Client: The target is a Bacillota SDR family NAD(P)-dependent oxidoreductase: MNEKKYAVVTGSTKGIGKAIATKLLIEGYFVFVNYAQDEEAAAEFLKEMSGFKNQIHMIKCELASSESVSRFAIEVLKITKTIDCLVLNVGATDRTTFFSIDSKKWNYVMDVCLNAPFFLIQKLGMSLRPNRGNIIFIGSILGEYPHAFSLAYSVSKAAVHQMAKCLVKEFAPMGITVNAIAPGFVETPWQAQKSDDIKESIKSKIALHRFAEPEEVAELCWHVINNRYINGSILEISGGYCYK

The starting minibinder is: GIQELYDDMNEWEKKAFRDFMDALEKSGKTLDELADMLRKDPYENPELVKKAGKFFELAFPEFFMDSPGFDVNDPDDVDALIVFVQRLAALFRQ

Computed backbone of the complex, before any changes:
């Protein structure tokens, strides 16, 4: 039985990941939805998506080690041997300064943002082969452009962008595409909590003078899935933040 | 110098900078003394810290892209603010 399409979206109970998972559910995919700790967001997601209940499998897993990645992959493979799309969206930030960050904080950011996606592709990449599927990383403009203070996150996202390019050669013989989407400022709960003057200051630095909606990022993700000629691309979606 | 930095700020950054400098003046502290205060007790002058934190957030929005903003209760945010204040102090000494 091969007409059902399966997607894995990591970190998908809120923000960009939720918007991507929602788009895929609307398009008829069965979606593995992932979260680490936020039970409240997970419960709210299931309540909101109750109409898609038959298309959802929730996996609580903090994707921060090869062991947790293996447990996650086993859960997926119990339900399906093949998947059509793998979206790697989980991230962790750290706001420790350059001279203050210790190896534990550094390694955690690298483990979540870079290493876990790598191991997950190792475990599930061959499952994409039968349907000639897609691998999509959610990167960041912070992986393309320097900024002060948050080095570990920016370096991990730059590494993710390069990993996407390198994996093209590994997956091209299987007809699998590999890309990254690199958002700028997106309307998430983080932005909603900021004062209006802070938000207006940030918007003044964006050529389009607004944040992206999470659904705009999800729409780009959907086009990447369907336009098979897009391969090896780092697709910035920032409203012109980097063109001041 | 400081004037060149100020001239390049947008209107919200300029306002936050002026509010911070006014609070600093009223406190009687130098920027170096503010950095020392933040290390010892960031709750000693809540208004000054709030205005310093707001200017810091406006100056480095990327640092706060995936957070609600500056939080005096977050030790990492306080440590970053100390570094920012120290860099600003160095700039004023030029």
């Amino acid at each position: 039985m091969n007409e059902k399409k399966y997607a894995v979206v990591t970190g998908s109970t809120k923000g960009i990941g939720k918007a991507i998972a929602t788009k895929l559910l609307i398009e008829g995919y069965f979606v593995f939805v992932n979260y680490a700790q936020d039970e409240e967001a997970a419960a709210e997601f299931l309540k909101e998506m109750s109409g898609f209940k038959n298309q959802i499998h929730m996996i609580k897993c903090e994707l921060a080690s090869s062991e947790s990645v293996s447990r996650f992959a086993i859960e997926v493979l119990k339900i399906t041997k093949t998947i059509d799309c793998l979206v790697l969206n989980v991230g962790a930030t750290d706001r420790t300064t350059f001279f203050s960050i210790d190896s534990k904080k550094w390694n955690y950011v690298m483990d979540v943002c870079l290493n876990a996606p790598f191991f997950l592709i190792q475990k599930l990449g061959m499952s994409l082969r039968p349907n000639r599927g897609n691998i999509i990383f959610i990167g960041s403009i912070l992986g393309e452009y320097p900024h002060a203070f948050s080095l570990a996150y920016s370096v991990s996202k730059a590494a993710v962008h390069q990993m996407a390019k390198c994996l093209v050669k590994e997956f091209a013989p299987m007809g699998i595409t590999v890309n990254a989407i690199a958002p700028g400022f997106v309307e998430t709960p983080w932005q909603a909590q900021k004062s209006d003057d802070i938000k207006e200051s940030i918007k003044s630095k964006i050529a389009l003078h607004r944040f992206a909606e999470p659904e705009e990022v999800a729409e780009l993700c959907w086009h990447v899935i369907n336009n098979r000629y897009i391969n090896g691309s780092i697709l910035e979606i920032s409203g012109g933040y980097c063109y001041k | 110098g400081i004037q060149e930095l100020y001239d390049d700020m947008n209107e919200w950054e300029k306002k936050a900078f002026r509010d911070f400098m006014d609070a600093l003046e009223k406190s009687g502290k130098t920027l170096d003394e503010l950095a020392d205060m933040l290390r010892k007790d960031p709750y000693e002058n809540p208004e000054l810290v709030k205005k310093a934190g707001k200017f810091f957030e406006l100056a480095f929005p990327e640092f706060f892209m995936d957070s609600p903003g500056f939080d005096v209760n977050d030790p990492d945010d306080v440590d970053a603010l100390i570094v920012f204040v120290q860099r600003l102090a160095a700039l004023f000494r030029q």

Where do they meet?

Consultant: A long binder loop, roughly residues 60 to 74, lies across the target's Arg95, Phe149, Tyr153 and a hydrophobic patch around Ile141. Binder helices flank it, meeting Phe149 and the target helix spanning Asp197 to Lys205. All structures and binding effects here are computed, with none tested by experiment.

Client: Does Pro68Ile with Ala80Thr do anything to binding?

Consultant: Yes, it is predicted to weaken it. Ile68 touches the target's Trp190 and Gln193, as proline does. Thr80 reaches further than alanine, hydrogen bonding to the target's Arg95 backbone, but binder Val83 loses target Phe149. Either substitution could be responsible.

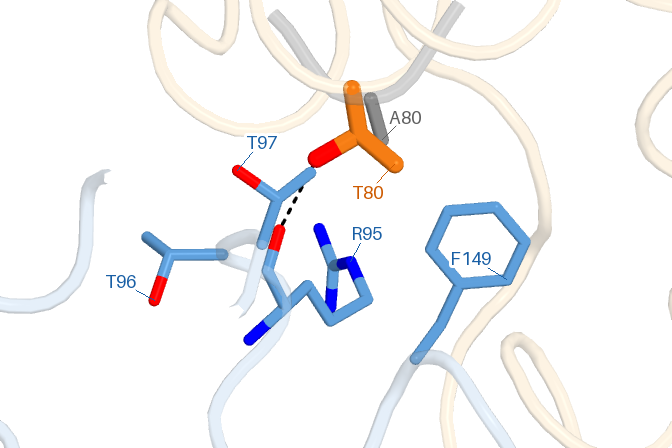
Ala80Thr near target Arg95, Thr97 and Phe149, with the old side chain gray, the new one orange and target residues blue. These views use one predicted model apiece and draw its polar contacts as dashes; the text goes by what most predictions agree on, which may be fewer bonds.

Client: My colleague thinks the Glu57Met, Pro61Ala mutant binds more poorly than the working design. Is that true?

Consultant: The prediction agrees with your colleague. Both positions keep their target partners, Ile198 and Ile202 respectively, while binder Phe63 loses target Ser150. Removing proline may loosen the loop, though its effect is not isolated.

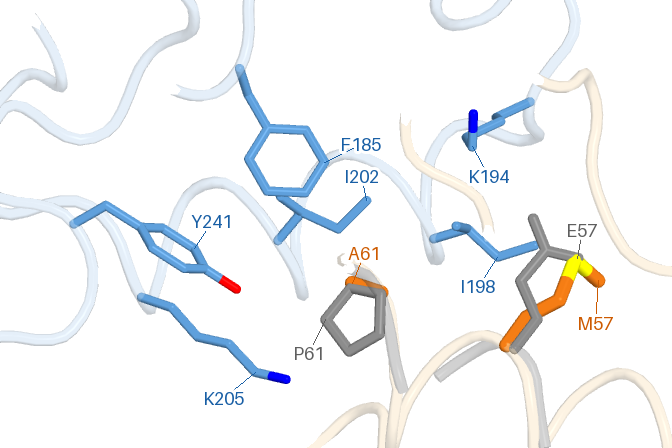
Glu57Met and Pro61Ala near target Ile198 and Ile202.

Client: Report the expected outcome of Phe63Tyr, Asp66Gln and Val83Ile together.

Consultant: Likely improved, so this becomes the working design. Tyr63 keeps the ring's packing against target Arg95 and Phe149 and adds hydrogen bonds with Arg95. The longer Gln66 retains aspartate's bond to target Tyr153 and also rests against Thr93 and Trp190. Ile83, like valine, meets target Thr97 and Phe149. The credit belongs to the set.

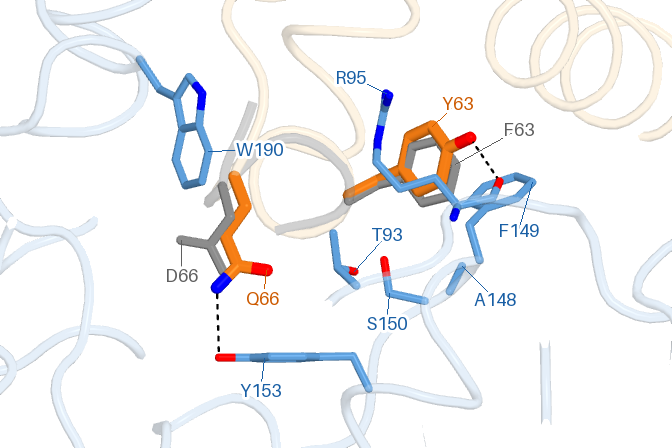
Phe63Tyr and Asp66Gln near target Thr93, Arg95, Phe149 and Tyr153.

Client: Tell me what Glu11Lys does to affinity.

Consultant: It raises predicted affinity and is carried forward. Neither side chain, in binder helix 2, makes lasting contact with the target. Binder Tyr63 and Phe84 gain packing on target Ser150 and Phe149 respectively, so the charge reversal may act indirectly.

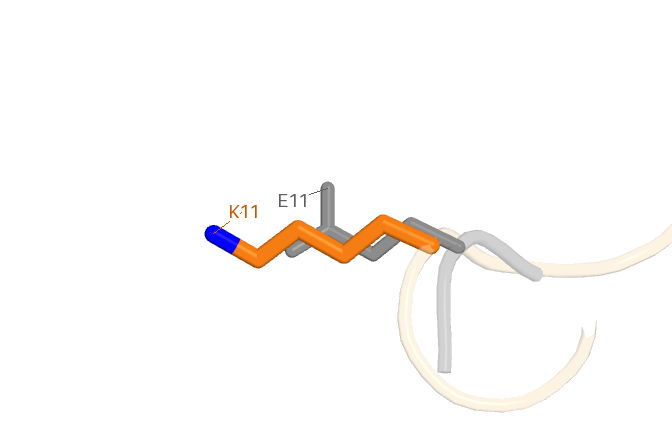
Glu11Lys, with no target residue close enough to draw.

Client: Choose one label for Ala80Leu: beneficial, detrimental or neutral.

Consultant: Strongly detrimental, by prediction. Alanine in binder helix 5 sits against target Phe149; leucine also reaches Arg95 and Thr97. However, binder Phe60 loses target Ala148, and Tyr63 loses Ser150 and its backbone bond to Arg95, though another bond to Arg95 forms. The extra bulk probably displaces the loop.

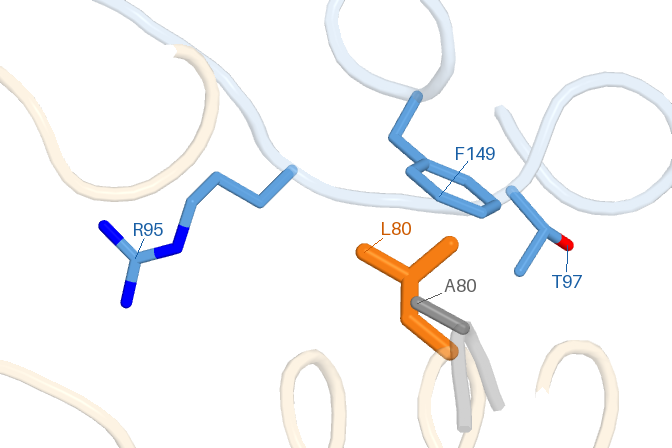
Ala80Leu among target Arg95, Thr97 and Phe149.

Client: Does the Leu58Ala, Gln66Trp, Asp76Ser mutant enhance binding?

Consultant: No, modeled binding falls. Ala58 no longer reaches target Ile198. Trp66 lies against target Thr93, Tyr153 and Trp190 without glutamine's hydrogen bonds, and Ser76 gives up aspartate's bond to target Thr96. Each loses something, so the blame cannot be assigned.

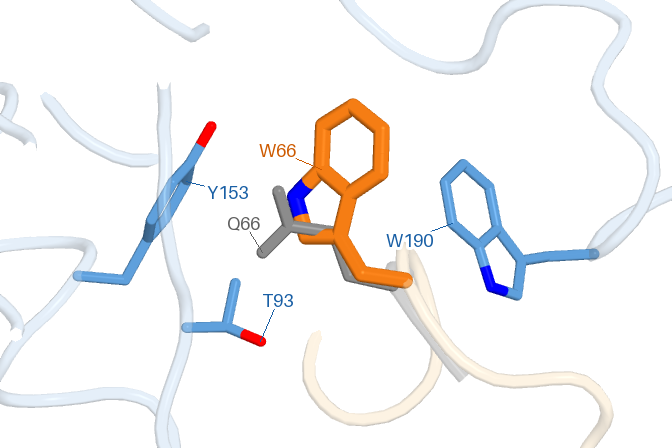
Gln66Trp beside target Thr93, Tyr153 and Trp190.

Client: Does Ala59Met with Val85Ala affect binding at all?

Consultant: Yes, it is predicted to strengthen it, and both join the working design. Position 59 only grazes target Lys205 before and after, and position 85 stays off the interface. The contacts do not explain the gain.

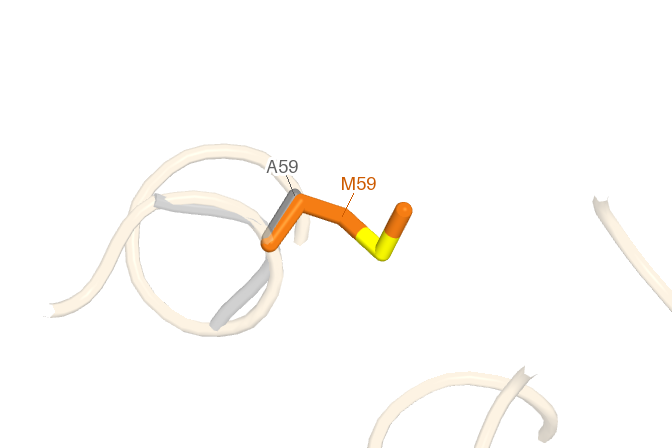
Ala59Met, with no target residue close enough to draw.

Client: Is my colleague right that Asn10Glu binds more poorly?

Consultant: Yes, according to the model. Asparagine in this binder loop hydrogen bonds to target Ser201 and Ser204. Glutamate keeps only the Ser204 bond and leans on Lys205. A shorter amide, able to both donate and accept, seems to suit the paired serines better.

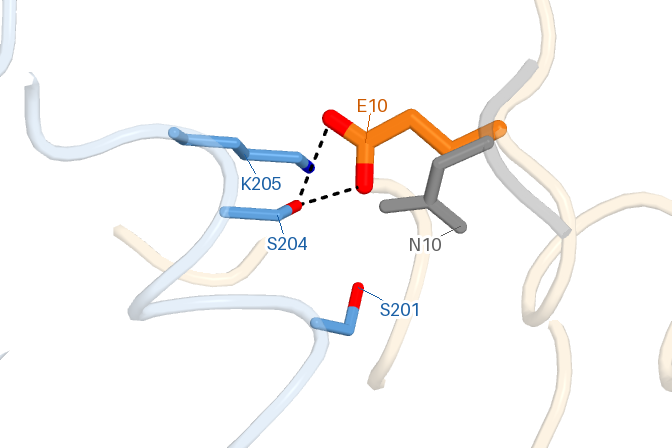
Asn10Glu near target Ser201, Ser204 and Lys205.

Client: What is the expected outcome of Tyr63Ile, Asp76Ser and Phe84Trp?

Consultant: Likely severely impaired. Ile63 preserves tyrosine's packing partners but loses the hydrogen bonds with target Arg95. Ser76 drops the bond to target Thr96, and Trp84 scarcely reaches Phe149, which phenylalanine rests against. Several weakened contacts may add up.

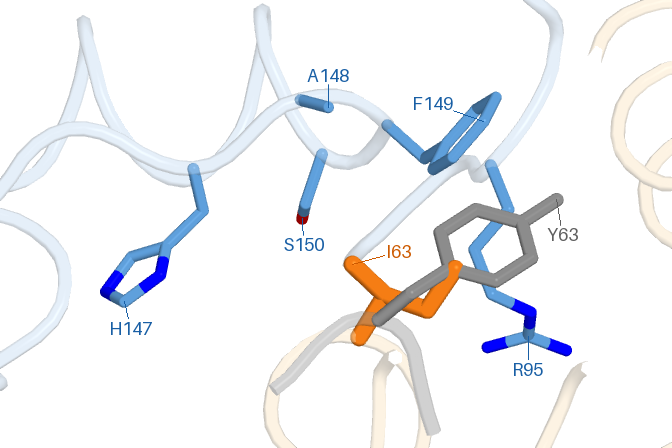
Tyr63Ile near target Arg95, Phe149 and Ser150.

Client: Tell me what Ala80Trp with Ile83Tyr does to affinity.

Consultant: It sharply lowers predicted affinity. Trp80 spreads across target Thr96, Thr97 and Phe149 and bonds to the Arg95 backbone, but Tyr83 loses isoleucine's contacts entirely. Binder Phe56 and Phe60 also lose target Phe149 and Ala148 respectively. Two large rings probably overcrowd this corner.

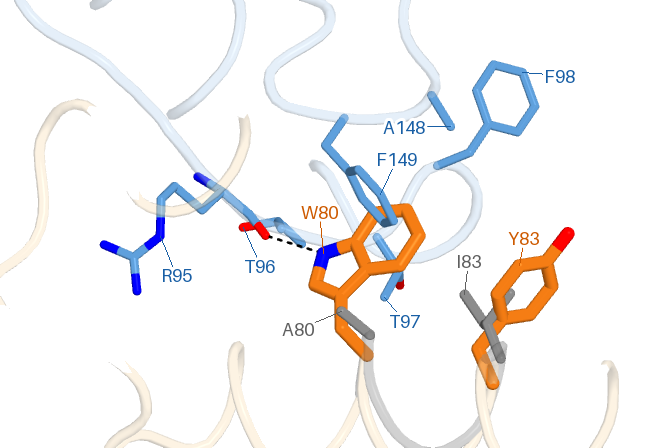
Ala80Trp and Ile83Tyr near target Arg95, Thr97 and Phe149.

Client: Which label fits Tyr63Asp with Gln66Leu?

Consultant: Detrimental, by a wide predicted margin. Asp63 forms new hydrogen bonds with target Phe149 and Ser150, but replaces a ring with a charge that is costly to bury. Leu66 touches only target Tyr153, and its side chain cannot hydrogen bond. Either change might outweigh the new bonds.

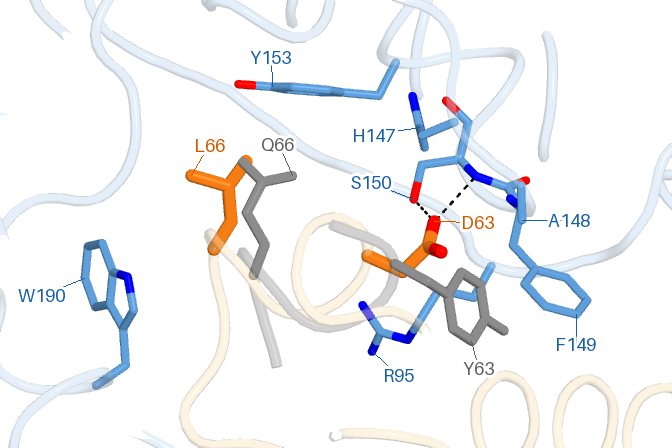
Tyr63Asp and Gln66Leu near target Arg95, Phe149, Ser150 and Tyr153.

Client: Does Gln66Arg enhance binding?

Consultant: No, predicted binding is essentially unaltered, so glutamine stays. Arginine keeps the hydrogen bond to target Thr93 and the packing against Thr93 and Tyr153. It loses the Tyr153 bond, which therefore looks dispensable when another long polar side chain fills the space.

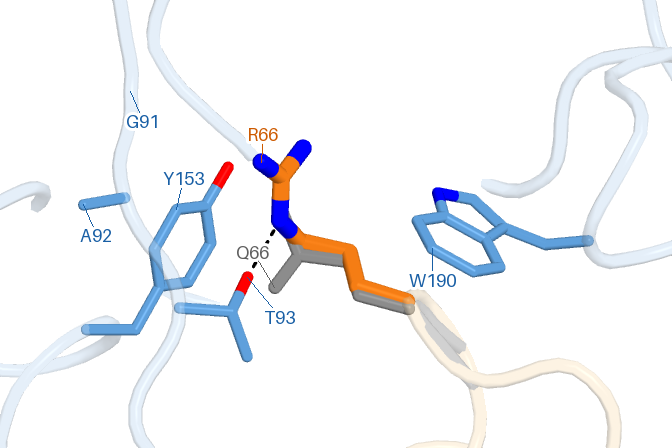
Gln66Arg beside target Thr93 and Tyr153.

Client: Does Leu58Val with Asp79Glu do anything to binding?

Consultant: Yes, it weakens it in the model. Val58 still meets target Ile198, and position 79 remains at the fringe of Thr97 and Ser100. The contacts offer no explanation, though valine is generally less comfortable than leucine in a helix.

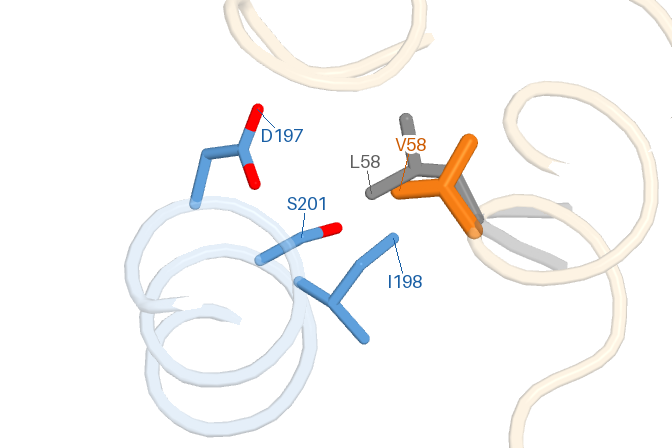
Leu58Val near target Asp197, Ile198 and Ser201.

Client: My colleague expects Met65Ser to bind more poorly. What is your opinion?

Consultant: The prediction agrees, and the drop is large. Methionine extends from the binder loop into the patch formed by target Ile141, Leu142, Gly184 and Phe185. Serine keeps the backbone bond to target Gln191 but loses all that packing, and neighboring loop contacts go too. Methionine appears to be a hydrophobic anchor.

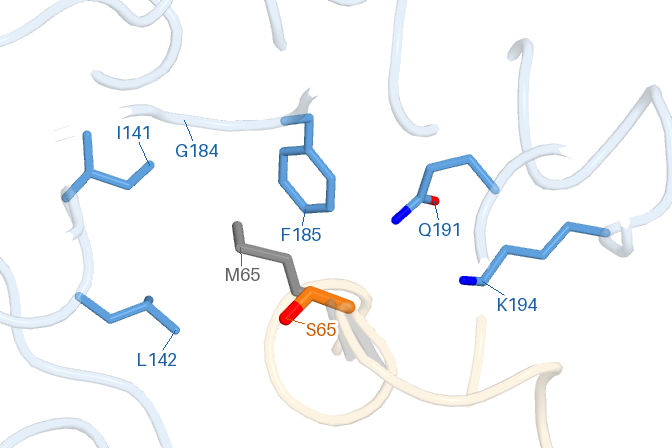
Met65Ser near target Ile141, Leu142, Gly184 and Phe185.

Client: Report the expected outcome of Phe56Trp.

Consultant: Likely much impaired. Phenylalanine in binder helix 4 sits against target Phe149, whereas tryptophan hardly touches it. Binder residues 63, 64 and 66 each lose a contact as well, suggesting that the larger ring fits poorly and disturbs the loop.

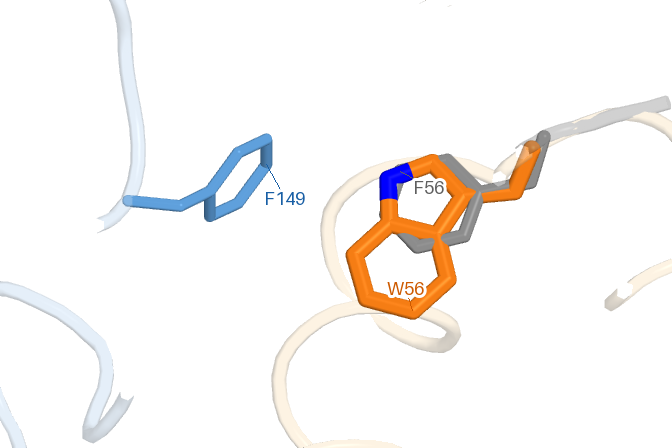
Phe56Trp beside target Phe149.

Client: What does Ile83Leu do to affinity?

Consultant: It leaves predicted affinity about unchanged, and isoleucine stays. Leucine covers the same target residues, Thr97 and Phe149, while binder Arg87 picks up contact with Phe149. Either branching pattern seems acceptable at this size.

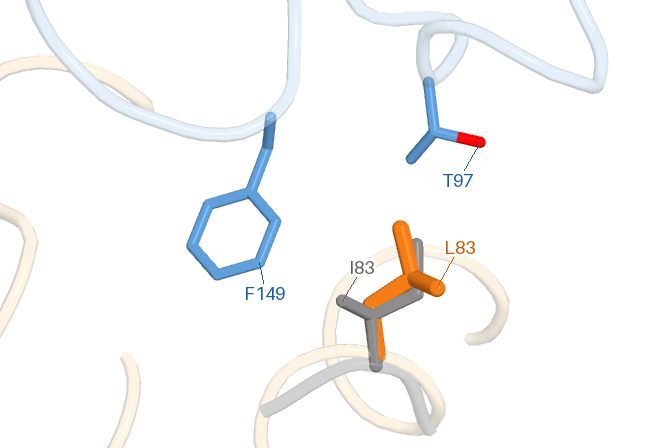
Ile83Leu beside target Thr97 and Phe149.

Client: Choose a label for Glu57Asp.

Consultant: Neutral, as modeled, so glutamate stays. Both acids touch target Ile198, and shortening the side chain apparently sacrifices little.

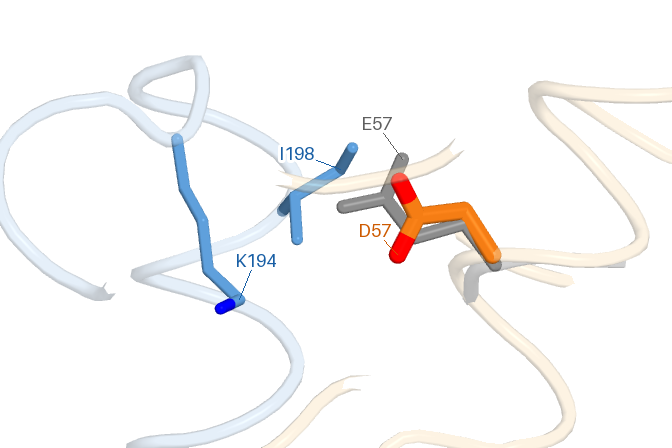
Glu57Asp near target Lys194 and Ile198.

Client: Does Phe84Leu enhance binding?

Consultant: No, it is expected to reduce it. Phenylalanine in binder helix 5 rests on target Phe149, and leucine only brushes it. Tryptophan also makes poor contact here, so shape probably matters as well as hydrophobicity.

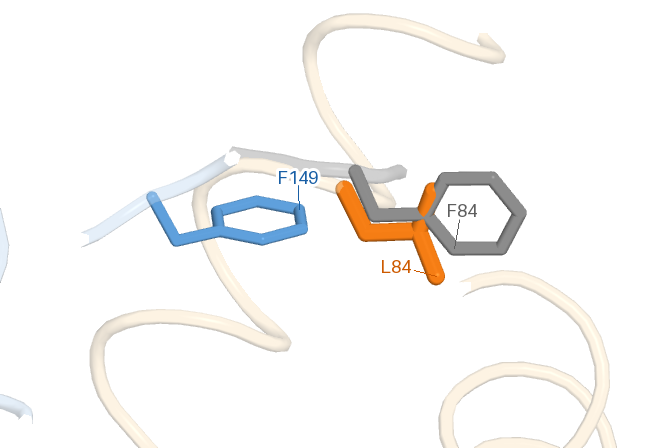
Phe84Leu beside target Phe149.

Client: Which design is best overall?

Consultant: The one carrying Glu11Lys, Ala59Met, Phe63Tyr, Asp66Gln, Val83Ile and Val85Ala. It is predicted to bind far better than the start, with a confidently modeled interface: GIQELYDDMNKWEKKAFRDFMDALEKSGKTLDELADMLRKDPYENPELVKKAGKFFELMFPEYFMQSPGFDVNDPDDVDALIIFAQRLAALFRQ

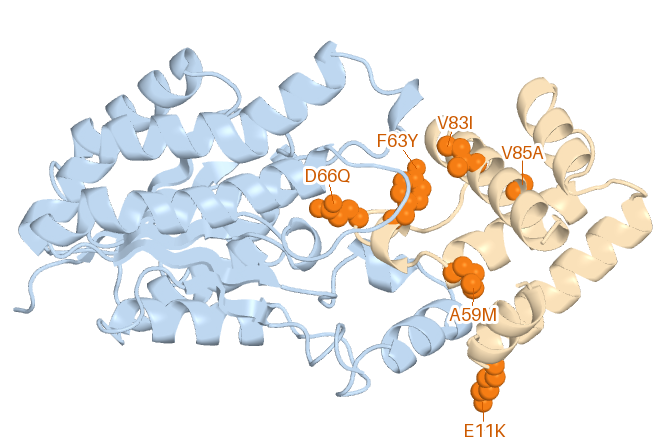
The final complex, with the target pale blue, the binder pale orange and side chains that differ from the start as orange spheres.

Client: What does this target want from a binder?

Consultant: The predictions favor a long hydrophobic side chain, Met65, on the target's Ile141 and Phe185 patch. They also favor a closely fitted cluster around target Phe149: phenylalanines at binder positions 56 and 84, a small alanine at 80, and isoleucine or leucine at 83.

Among polar contacts, they favor Asn10 against the target's paired serines and glutamine or arginine at 66 reaching target Thr93. Tyr63 against target Arg95, along with Leu58, Pro61 and Asp76, looks worth keeping, though these change only in combinations. Either acid serves at 57.

The models argue against bulk at 80, tryptophan at 56, and shrinking Met65 or Phe84. A new contact can come at the cost of existing ones nearby, so the predictions favor side chains that leave the loop's fit intact.